An edit-by-edit look at a nanobody against Roseobacter acetolactate synthase

What stands out at this site on Roseobacter acetolactate synthase is a phenylalanine on a helix, flanked by a second phenylalanine and an aspartate, so grease and negative charge sit side by side. The chain used here, which may be one domain of the protein, and the starting nanobody are:

Target: MTYVTEAAGVPDALQVPSGQAMDLFEVLVDRVDAETWIRFRFVAPSIARARGEISFFDVQDDFEHLCTRVALPYLKERDLSADAVVVSLLDRPAEFGQADDTLTQFIEVFRIKNGICAWEAL
Starting nanobody: QVQLVESGGGLVQAGGSLRLSCAASGIISSLDGMGWYRQAPGKERELVAGIAVANDKKYYADSVKGRFTISRDNAKNTVYLQMNSLKPEDTAVYYCAAIVAGYDGSAYWGQGTQVTVSS

Folding the sequences together gives this model.
């Protein structure tokens, strides 16, 4: 079951290592193969492919930062449990699951282990 | 669907060199970049080096700067990693990645190639 919840920005937590502008616009609860995945969707206009400014390699630390500083506090504050946290960066707001060749989106999945965002193993 | 085939791993003594290759095949629309990650047992994965497609910008982990060089053959969608002055700390499985900026996922991964650096 997927929920659309009220998005909330925490100003300090949105100061990501890359320095790019970042806003949380949607939090979804998603069921994936009997697991609960919680998707944190951010708008980050600078990743747009047409700009040529930021690639996936520029934002690796941003993902971990957002999981740790935004997603974990959000879950704790609302007493939510997740098997995985998904951090999504989108160049503009878009409907989840909609195919759109003009949309730039970077996604990383973290496993939540002992209250810590762990990168999924390769 | 994208297939990635890595080659070039192996056993080498400290101070030695290896060259990794990764050939990408299949339909690759919206390719953002290609690169190499590594993962040693008990450690998290680490970006080693990457090349962005739009501007050929190259990225290196601090631990490999000056020793590793990433390059790309545009005609064959092949990326290379030249690894010089290898250290035991470089021992890991190295995975090729093709980054596709899409709505349902960001990366395709190879099966990995083992690099072992003996002291």
């Amino acid at each position: 079951m997927t929920y659309v919840t009220e998005a909330a920005g925490v100003p300090d937590a949105l100061q990501v290592p890359s320095g790019q502008a970042m806003d949380l616009f949607e939090v979804l609860v998603d069921r994936v193969d009997a697991e609960t995945w919680i998707r944190f969707r951010f708008v980050a206009p600078s990743i747009a492919r047409a700009r040529g400014e930021i690639s996936f390699f520029d934002v690796q630390d941003d993902f971990e930062h957002l999981c740790t500083r935004v997603a974990l506090p959000y879950l704790k504050e609302r007493d939510l449990s997740a098997d995985a946290v998904v951090v999504s960066l989108l160049d503009r707001p878009a409907e989840f699951g909609q195919a759109d060749d003009t949309l730039t989106q970077f996604i990383e999945v973290f496993r939540i282990k002992n209250g810590i965002c762990a990168w999924e193993a390769l | 669907q994208v297939q990635l085939v890595e080659s070039g791993g192996g056993l080498v003594q400290a101070g030695g060199s290896l060259r990794l290759s990764c050939a990408a095949s299949g339909i690759i629309s919206s390719l953002d970049g290609m690169g190499w990650y590594r993962q040693a047992p008990g450690k998290e994965r680490e970006l080693v080096a990457g090349i962005a497609v739009a501007n050929d910008k190259k990225y290196y982990a601090d631990s490999v700067k000056g020793r590793f060089t990433i390059s790309r053959d545009n005609a064959k969608n092949t990326v290379y990693l030249q690894m010089n002055s290898l250290k035991p700390e470089d021992t890991a499985v190295y995975y090729c990645a093709a980054i596709v900026a899409g709505y349902d996922g960001s990366a395709y991964w190879g099966q990995g190639t083992q690099v072992t650096v003996s002291s």

Nobody has measured binding here: the poses and the effects described below are all output from a structure prediction model. Nanobody residues are numbered straight along the chain.

That phenylalanine is F57, with F56 and D58 beside it. In the starting pose, the nanobody's L47 (framework), Y59 (CDR2) and I99 (CDR3) pack on F57, and K57 (CDR2) forms a salt bridge with D58. D32 in CDR1 packs on S55 and F106, and its side chain hydrogen-bonds to the backbone of F56. CDR3 runs along the target strand holding Q105 and F106, while framework R45 pairs with the target's E108. Each variant below is compared with the current lead, which at first is this starting design.

The first variant is G35N+K57R, in CDR1 and CDR2. It is expected to be a much weaker binder, so the lead stays. Before the edits, G35 only grazes F57 and K57 holds its salt bridge with D58. Afterwards the model can't place the nanobody with confidence, so no new contacts can be read. Arginine keeps the positive charge, so the added bulk of asparagine near F57 may be the larger problem, but the pair can't be separated.

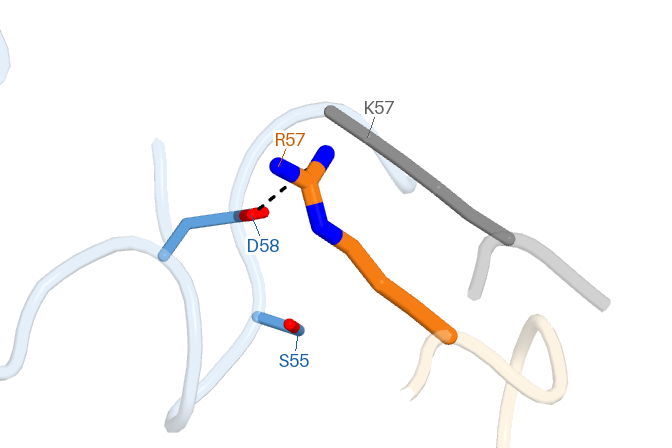
Close-up of K57R, with the old side chain in gray, the new one in orange and target residues S55 and D58 in blue. Throughout, dashed lines are the polar contacts of just the one model drawn; the text goes by what most predictions agree on, which may be fewer bonds.

Next comes A101Y, in CDR3. The calculation favors it, and it becomes the current lead. A101 packs on F106 and makes a backbone hydrogen bond to the target's R49. Y101 gives up that bond but packs on R49, T104 and F106. Elsewhere, L47 gains contact with Q60, while E44 loses its packing on W119. The likely reason is simply size: tyrosine offers far more surface than alanine.

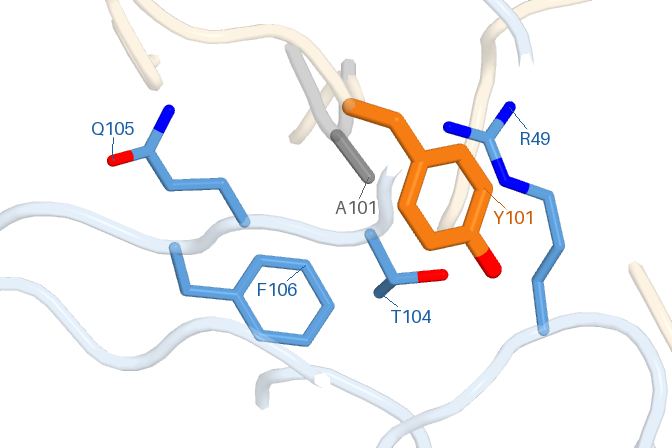
Close-up of A101Y against target residues R49, T104, Q105 and F106.

Y101S+G105A changes two CDR3 positions. It scores level with the current lead and is not carried forward. The packing of Y101 on R49, T104 and F106 gives way to hydrogen bonds from the S101 side chain to R49 and to the backbone of Q105. A105, like G105 before it, makes only light contact, now with I107 alone. D32 swaps its bond to the F56 backbone for a salt bridge with R49. Polar contacts may be roughly paying for the lost packing.

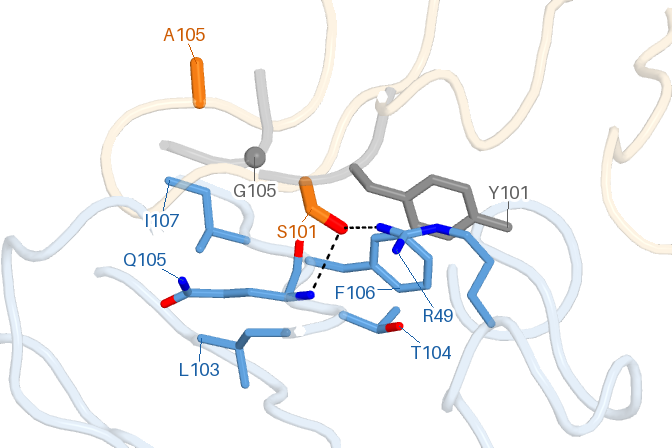
Close-up of Y101S and G105A, with target residues R49, L103, T104, Q105, F106 and I107.

I99V+G102P, also in CDR3, is strongly disfavored by the calculation, and the lead stands. I99 packs on F56, F57 and F106; V99 keeps only F56. G102 has a backbone hydrogen bond to Q105, and P102 has none, just a light touch on D101. Valine is a smaller greasy side chain, which probably accounts for some of the lost contact, though the proline may matter as much.

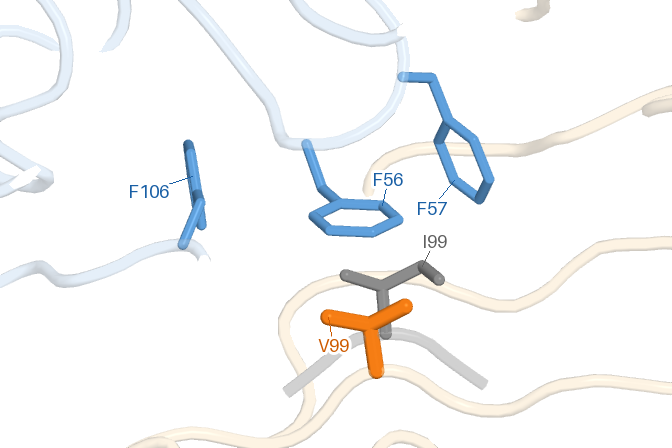
Close-up of I99V beside target residues F56, F57 and F106.

G105A is then tried alone. The calculation sees practically no difference from the current lead, which is kept. The added methyl group still touches I107 only lightly. Nearby, the S106 side chain gains a hydrogen bond to the backbone of I107, while Y103 loses its backbone bond to Q105. One gain and one loss could well cancel out.

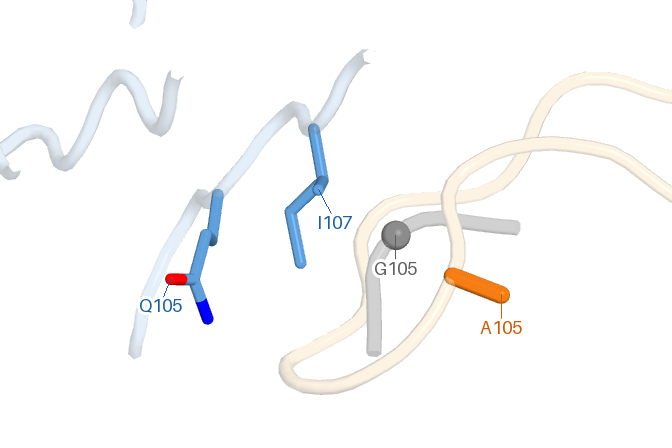
Close-up of G105A, with target residues Q105 and I107.

I28L+Y101A pairs a CDR1 edit with a return to alanine in CDR3. A predicted loss follows, and the lead is unchanged. Residue 28 has no steady contact with the target in either form. A101 regains the backbone bond to R49 and still packs on R49, T104 and F106, but L47 loses Q60 and Y103 loses G97. Less side-chain surface at 101 is a plausible cause, and it agrees with the earlier gain from A101Y, though I28L came along too.

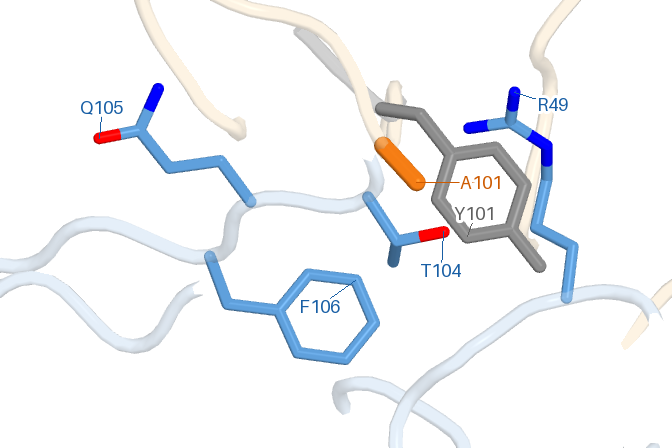
Close-up of Y101A near target residues R49, T104, Q105 and F106.

Y59T is a single edit in CDR2. It is expected to be a much weaker binder, so Y59 stays. Y59 packs on F57 and D58 and hydrogen-bonds to both S55 and D58. T59 keeps a bond to D58 and some packing on F57, but the S55 bond disappears, as do D32's packing on S55 and G102's backbone bond to Q105. Threonine can still hydrogen-bond, so the missing aromatic bulk is the likelier cause.

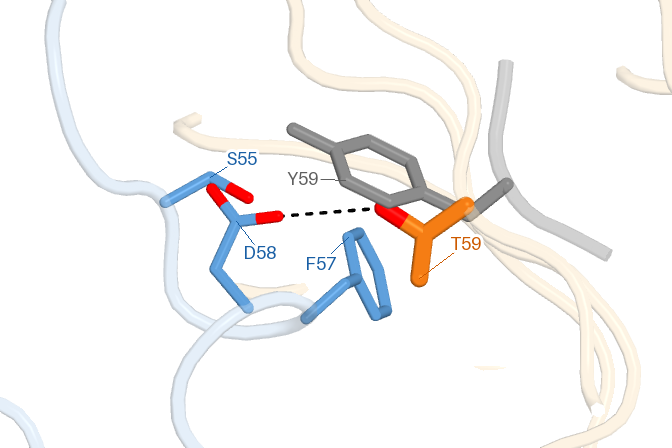
Close-up of Y59T, with target residues S55, F57 and D58.

D32M, in CDR1, scores far below the current lead and is dropped. D32 packs on S55 and F106, and its side chain bonds to the backbone of F56. With methionine, the predicted pose is too uncertain to interpret. Methionine is greasy and uncharged, so it probably can't stand in for aspartate's polar contact.

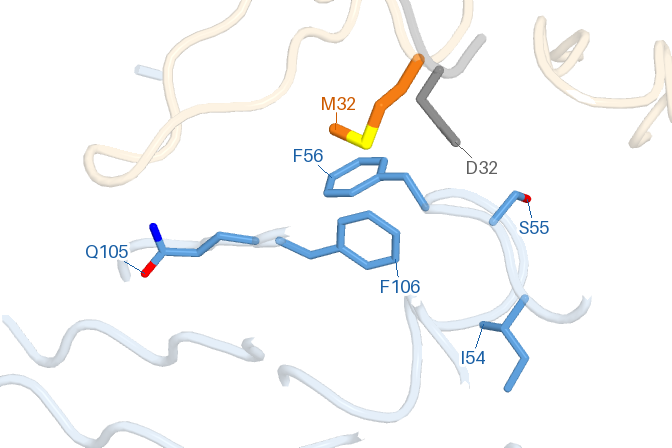
Close-up of D32M, with target residues I54, S55, F56, Q105 and F106.

G33L+G102N replaces one glycine in CDR1 and another in CDR3. The predicted loss is large, and neither edit is kept. G33 lies lightly against F57, and G102 makes its backbone bond to Q105. Once again the model settles on no dependable placement. Both edits add a side chain where there was none, so crowding is a fair guess, but nothing here shows which edit does the harm.

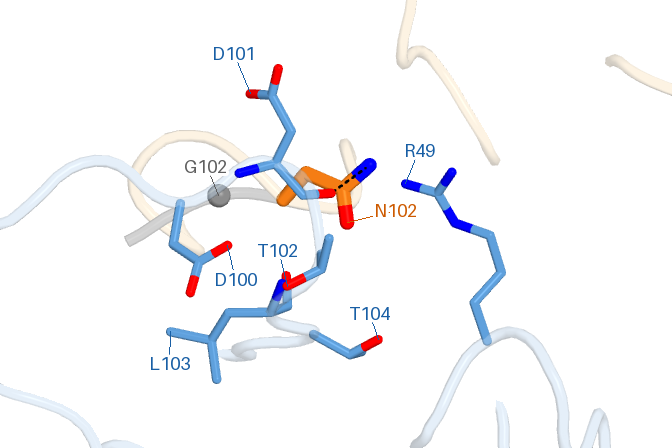
Close-up of G102N around target residues R49, D100, D101, T102, L103 and T104.

G50I puts a bulky side chain into CDR2. The calculation disfavors it heavily, and the lead remains. G50 sits close to F57 with only slight contact, and the variant has no trustworthy pose of its own. Isoleucine is greasy, as F57 is, so polarity isn't the obvious problem; lack of room probably is.

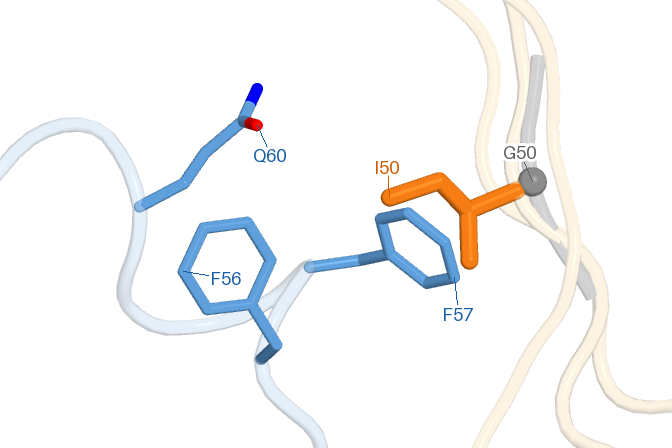
Close-up of G50I, with the variant laid onto the earlier design's pose, near target residues F56, F57 and Q60.

I99L+Y103F makes two conservative-looking changes in CDR3. It is expected to bind far more weakly, so both original residues stay. I99 packs on F56, F57 and F106, while Y103 packs on G97 and A99 and makes a backbone bond to Q105. After the edits, the placement is no longer reliable. The contacts don't explain so large a drop: leucine is as greasy as isoleucine, and the tyrosine hydroxyl has no listed bond to the target.

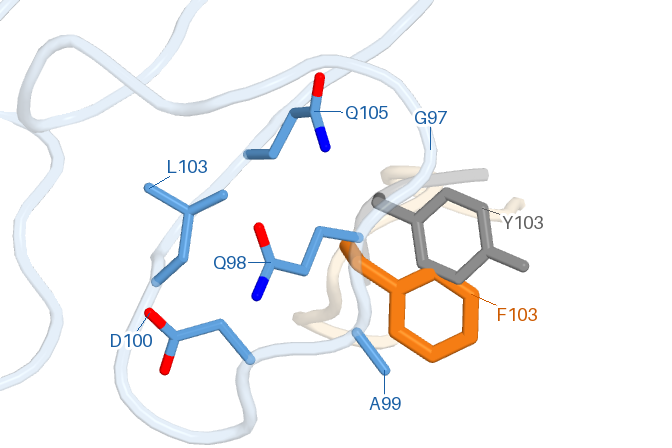
Close-up of Y103F, with target residues G97, Q98, A99, D100, L103 and Q105.

D32T returns to the CDR1 aspartate. This one also scores far below the current lead, and D32 is retained. T32 keeps only a faint contact with F106; the packing on S55 and the side-chain bond to the F56 backbone are both gone. Threonine is polar, so polarity alone seems not to be enough. Aspartate's negative charge may be part of what this spot needs.

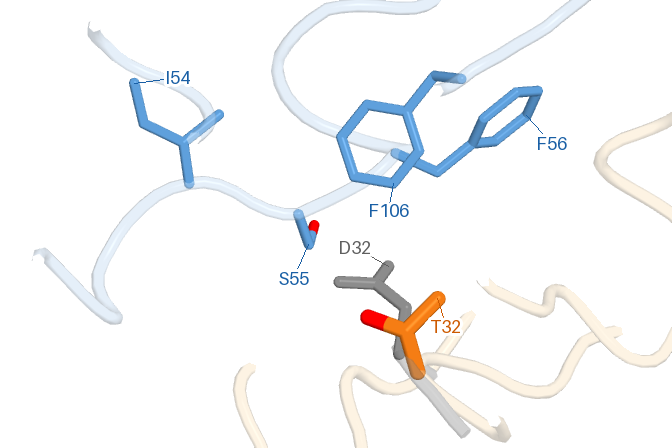
Close-up of D32T, with target residues I54, S55, F56 and F106.

K58T+Y101S joins a CDR2 edit to a CDR3 one. It is expected to be a stronger binder, and both edits go into the new current lead. Residue 58 has no steady contact before or after. S101 trades tyrosine's packing on R49 and T104 for hydrogen bonds to R49 from both its backbone and its side chain, plus a backbone-to-backbone bond with Q105, and it still packs on F106. A small polar residue seems to suit this spot, but the same serine paired with G105A only broke even, so K58T may contribute.

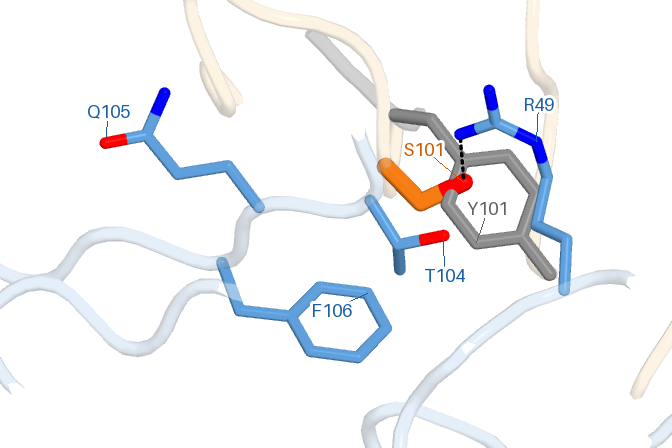
Close-up of Y101S, with target residues R49, T104, Q105 and F106.

V100K+G105S works on CDR3 again. The calculation strongly disfavors it, and the lead holds. V100 lightly touches Q105 and F106, whereas K100 finds no steady partner. S105 keeps only a slight contact with I107. I99 also loses F106, and L47 loses Q60. A long, positively charged side chain with nothing to pair with is a likely burden, though G105S can't be cleared.

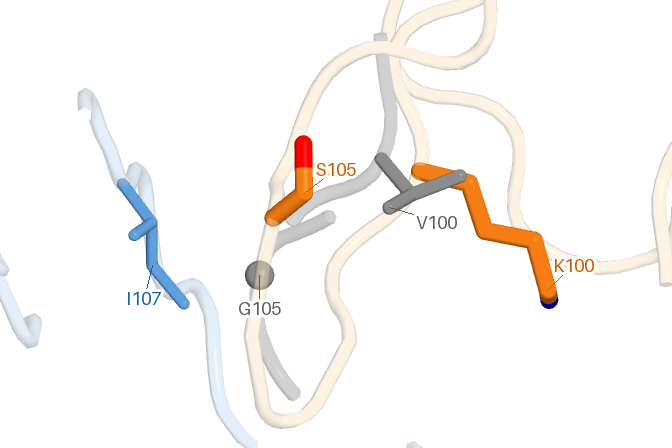
Close-up of V100K and G105S near target residue I107, with the old binder laid onto the new pose.

N55Q+S101F combines CDR2 and CDR3. The variant is expected to be a weaker binder and is not adopted. Q55 does pack on G52 and S55, where N55 only brushes G52. F101, however, packs on R49 alone, without S101's hydrogen bonds to R49 and Q105 or its contact with F106. Phenylalanine's side chain can't hydrogen-bond, which may be why the extra contact at 55 doesn't make up for it.

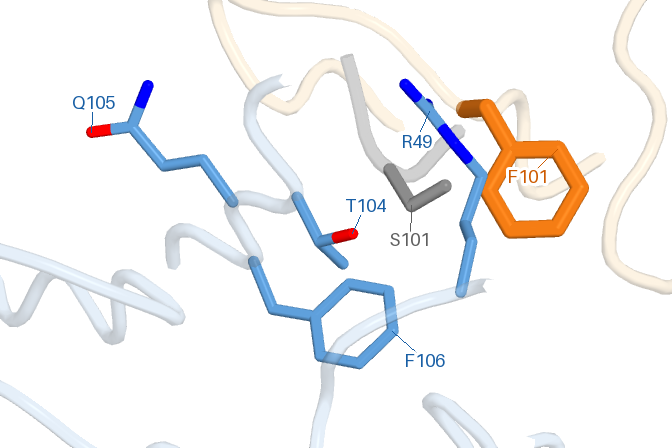
Close-up of S101F, with target residues R49, T104, Q105 and F106.

V100D+G105A revisits two CDR3 positions. It scores above the current lead and replaces it, with both edits carried forward. The nanobody's D100 just touches Q105, while A105 now packs on Q105 and I107. D32 gains a side-chain bond to S55, and Y103 packs on the target's own D100 and L103; Y59 loses its bond to S55. Alanine's small greasy surface may help beside I107, but G105A alone made no difference to an earlier lead, so the credit stays shared.

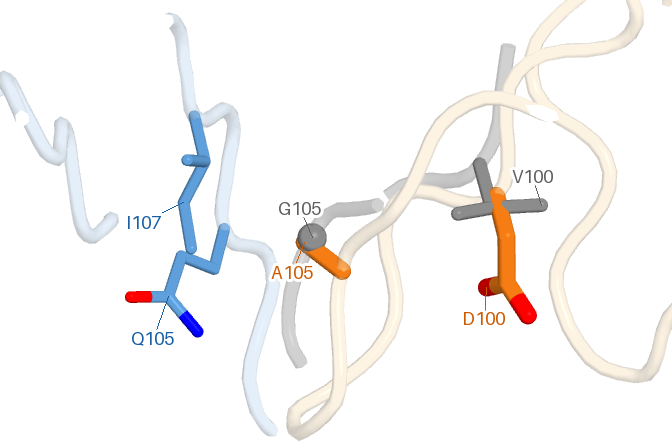
Close-up of V100D and G105A, with target residues Q105 and I107.

S30R+S101G spans CDR1 and CDR3. A predicted loss results, and the lead is kept. R30 gains a lot on paper: packing on R49, hydrogen bonds to the backbone of D101 and L103, and another to T104. G101 keeps its backbone bond with Q105 but loses the one to R49 and the packing on F106, and D32 loses its bond to S55. Losing the serine side chain may cost more than the arginine brings, though the two edits weren't separated.

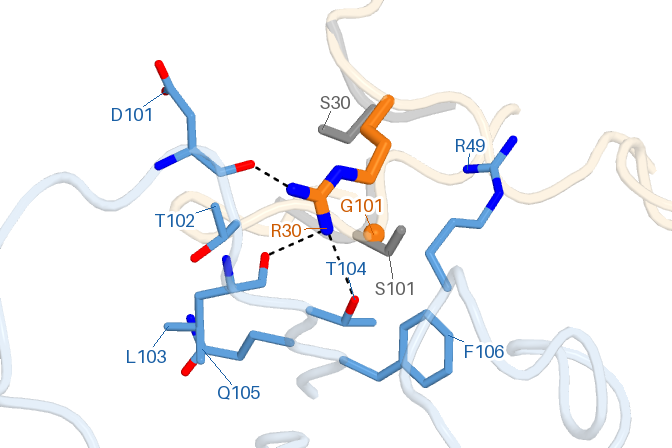
Close-up of S30R and S101G, with target residues R49, D101, T102, L103, T104, Q105 and F106.

No variants follow, so the lead from V100D+G105A is the overall best. It differs from the start by K58T+V100D+A101S+G105A, and it is expected to be a far stronger binder than the starting design.

Final nanobody: QVQLVESGGGLVQAGGSLRLSCAASGIISSLDGMGWYRQAPGKERELVAGIAVANDKTYYADSVKGRFTISRDNAKNTVYLQMNSLKPEDTAVYYCAAIDSGYDASAYWGQGTQVTVSS

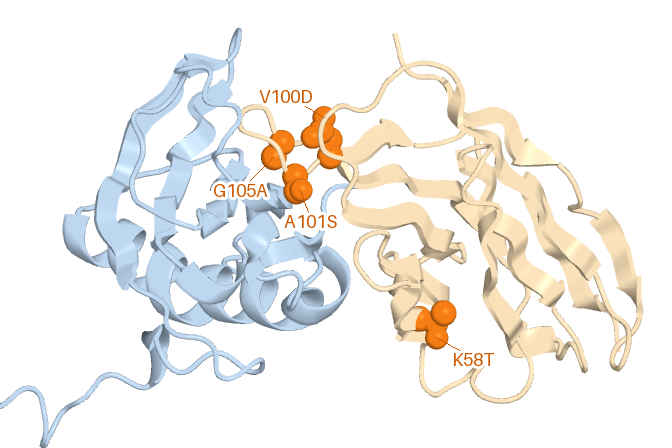
The whole final complex, with the target in pale blue, the binder in pale orange and the side chains that differ from the start as orange spheres.

So what does this target want from a binder, as far as the predictions go? They favor an aspartate at 32, facing S55, F106 and the backbone of F56; methionine and threonine, each tried alone, both cost a great deal. They favor a large aromatic that can also hydrogen-bond at 59, against F57 and D58. At 99, isoleucine covers F56 and F57, and both replacements did badly, though each had a partner edit.

Position 101, facing R49, Q105 and F106, is best filled by serine in the final setting. Tyrosine beats alanine there in the original setting, while phenylalanine and glycine appear in weaker variants alongside other edits. At 100, aspartate appears in a favored pair and lysine in a poor one. Alanine at 105 looks harmless to helpful.

The glycine at 50 should stay small. Those at 33, 35 and 102 probably should too, but they were only changed in pairs. K57 with D58 and R45 with E108 match opposite charges and are worth keeping, although R45 was never varied and K57 never alone. Above all, avoid bulk next to F57, and don't judge an edit by the number of new contacts it makes: R30 made several, and its variant still scored lower.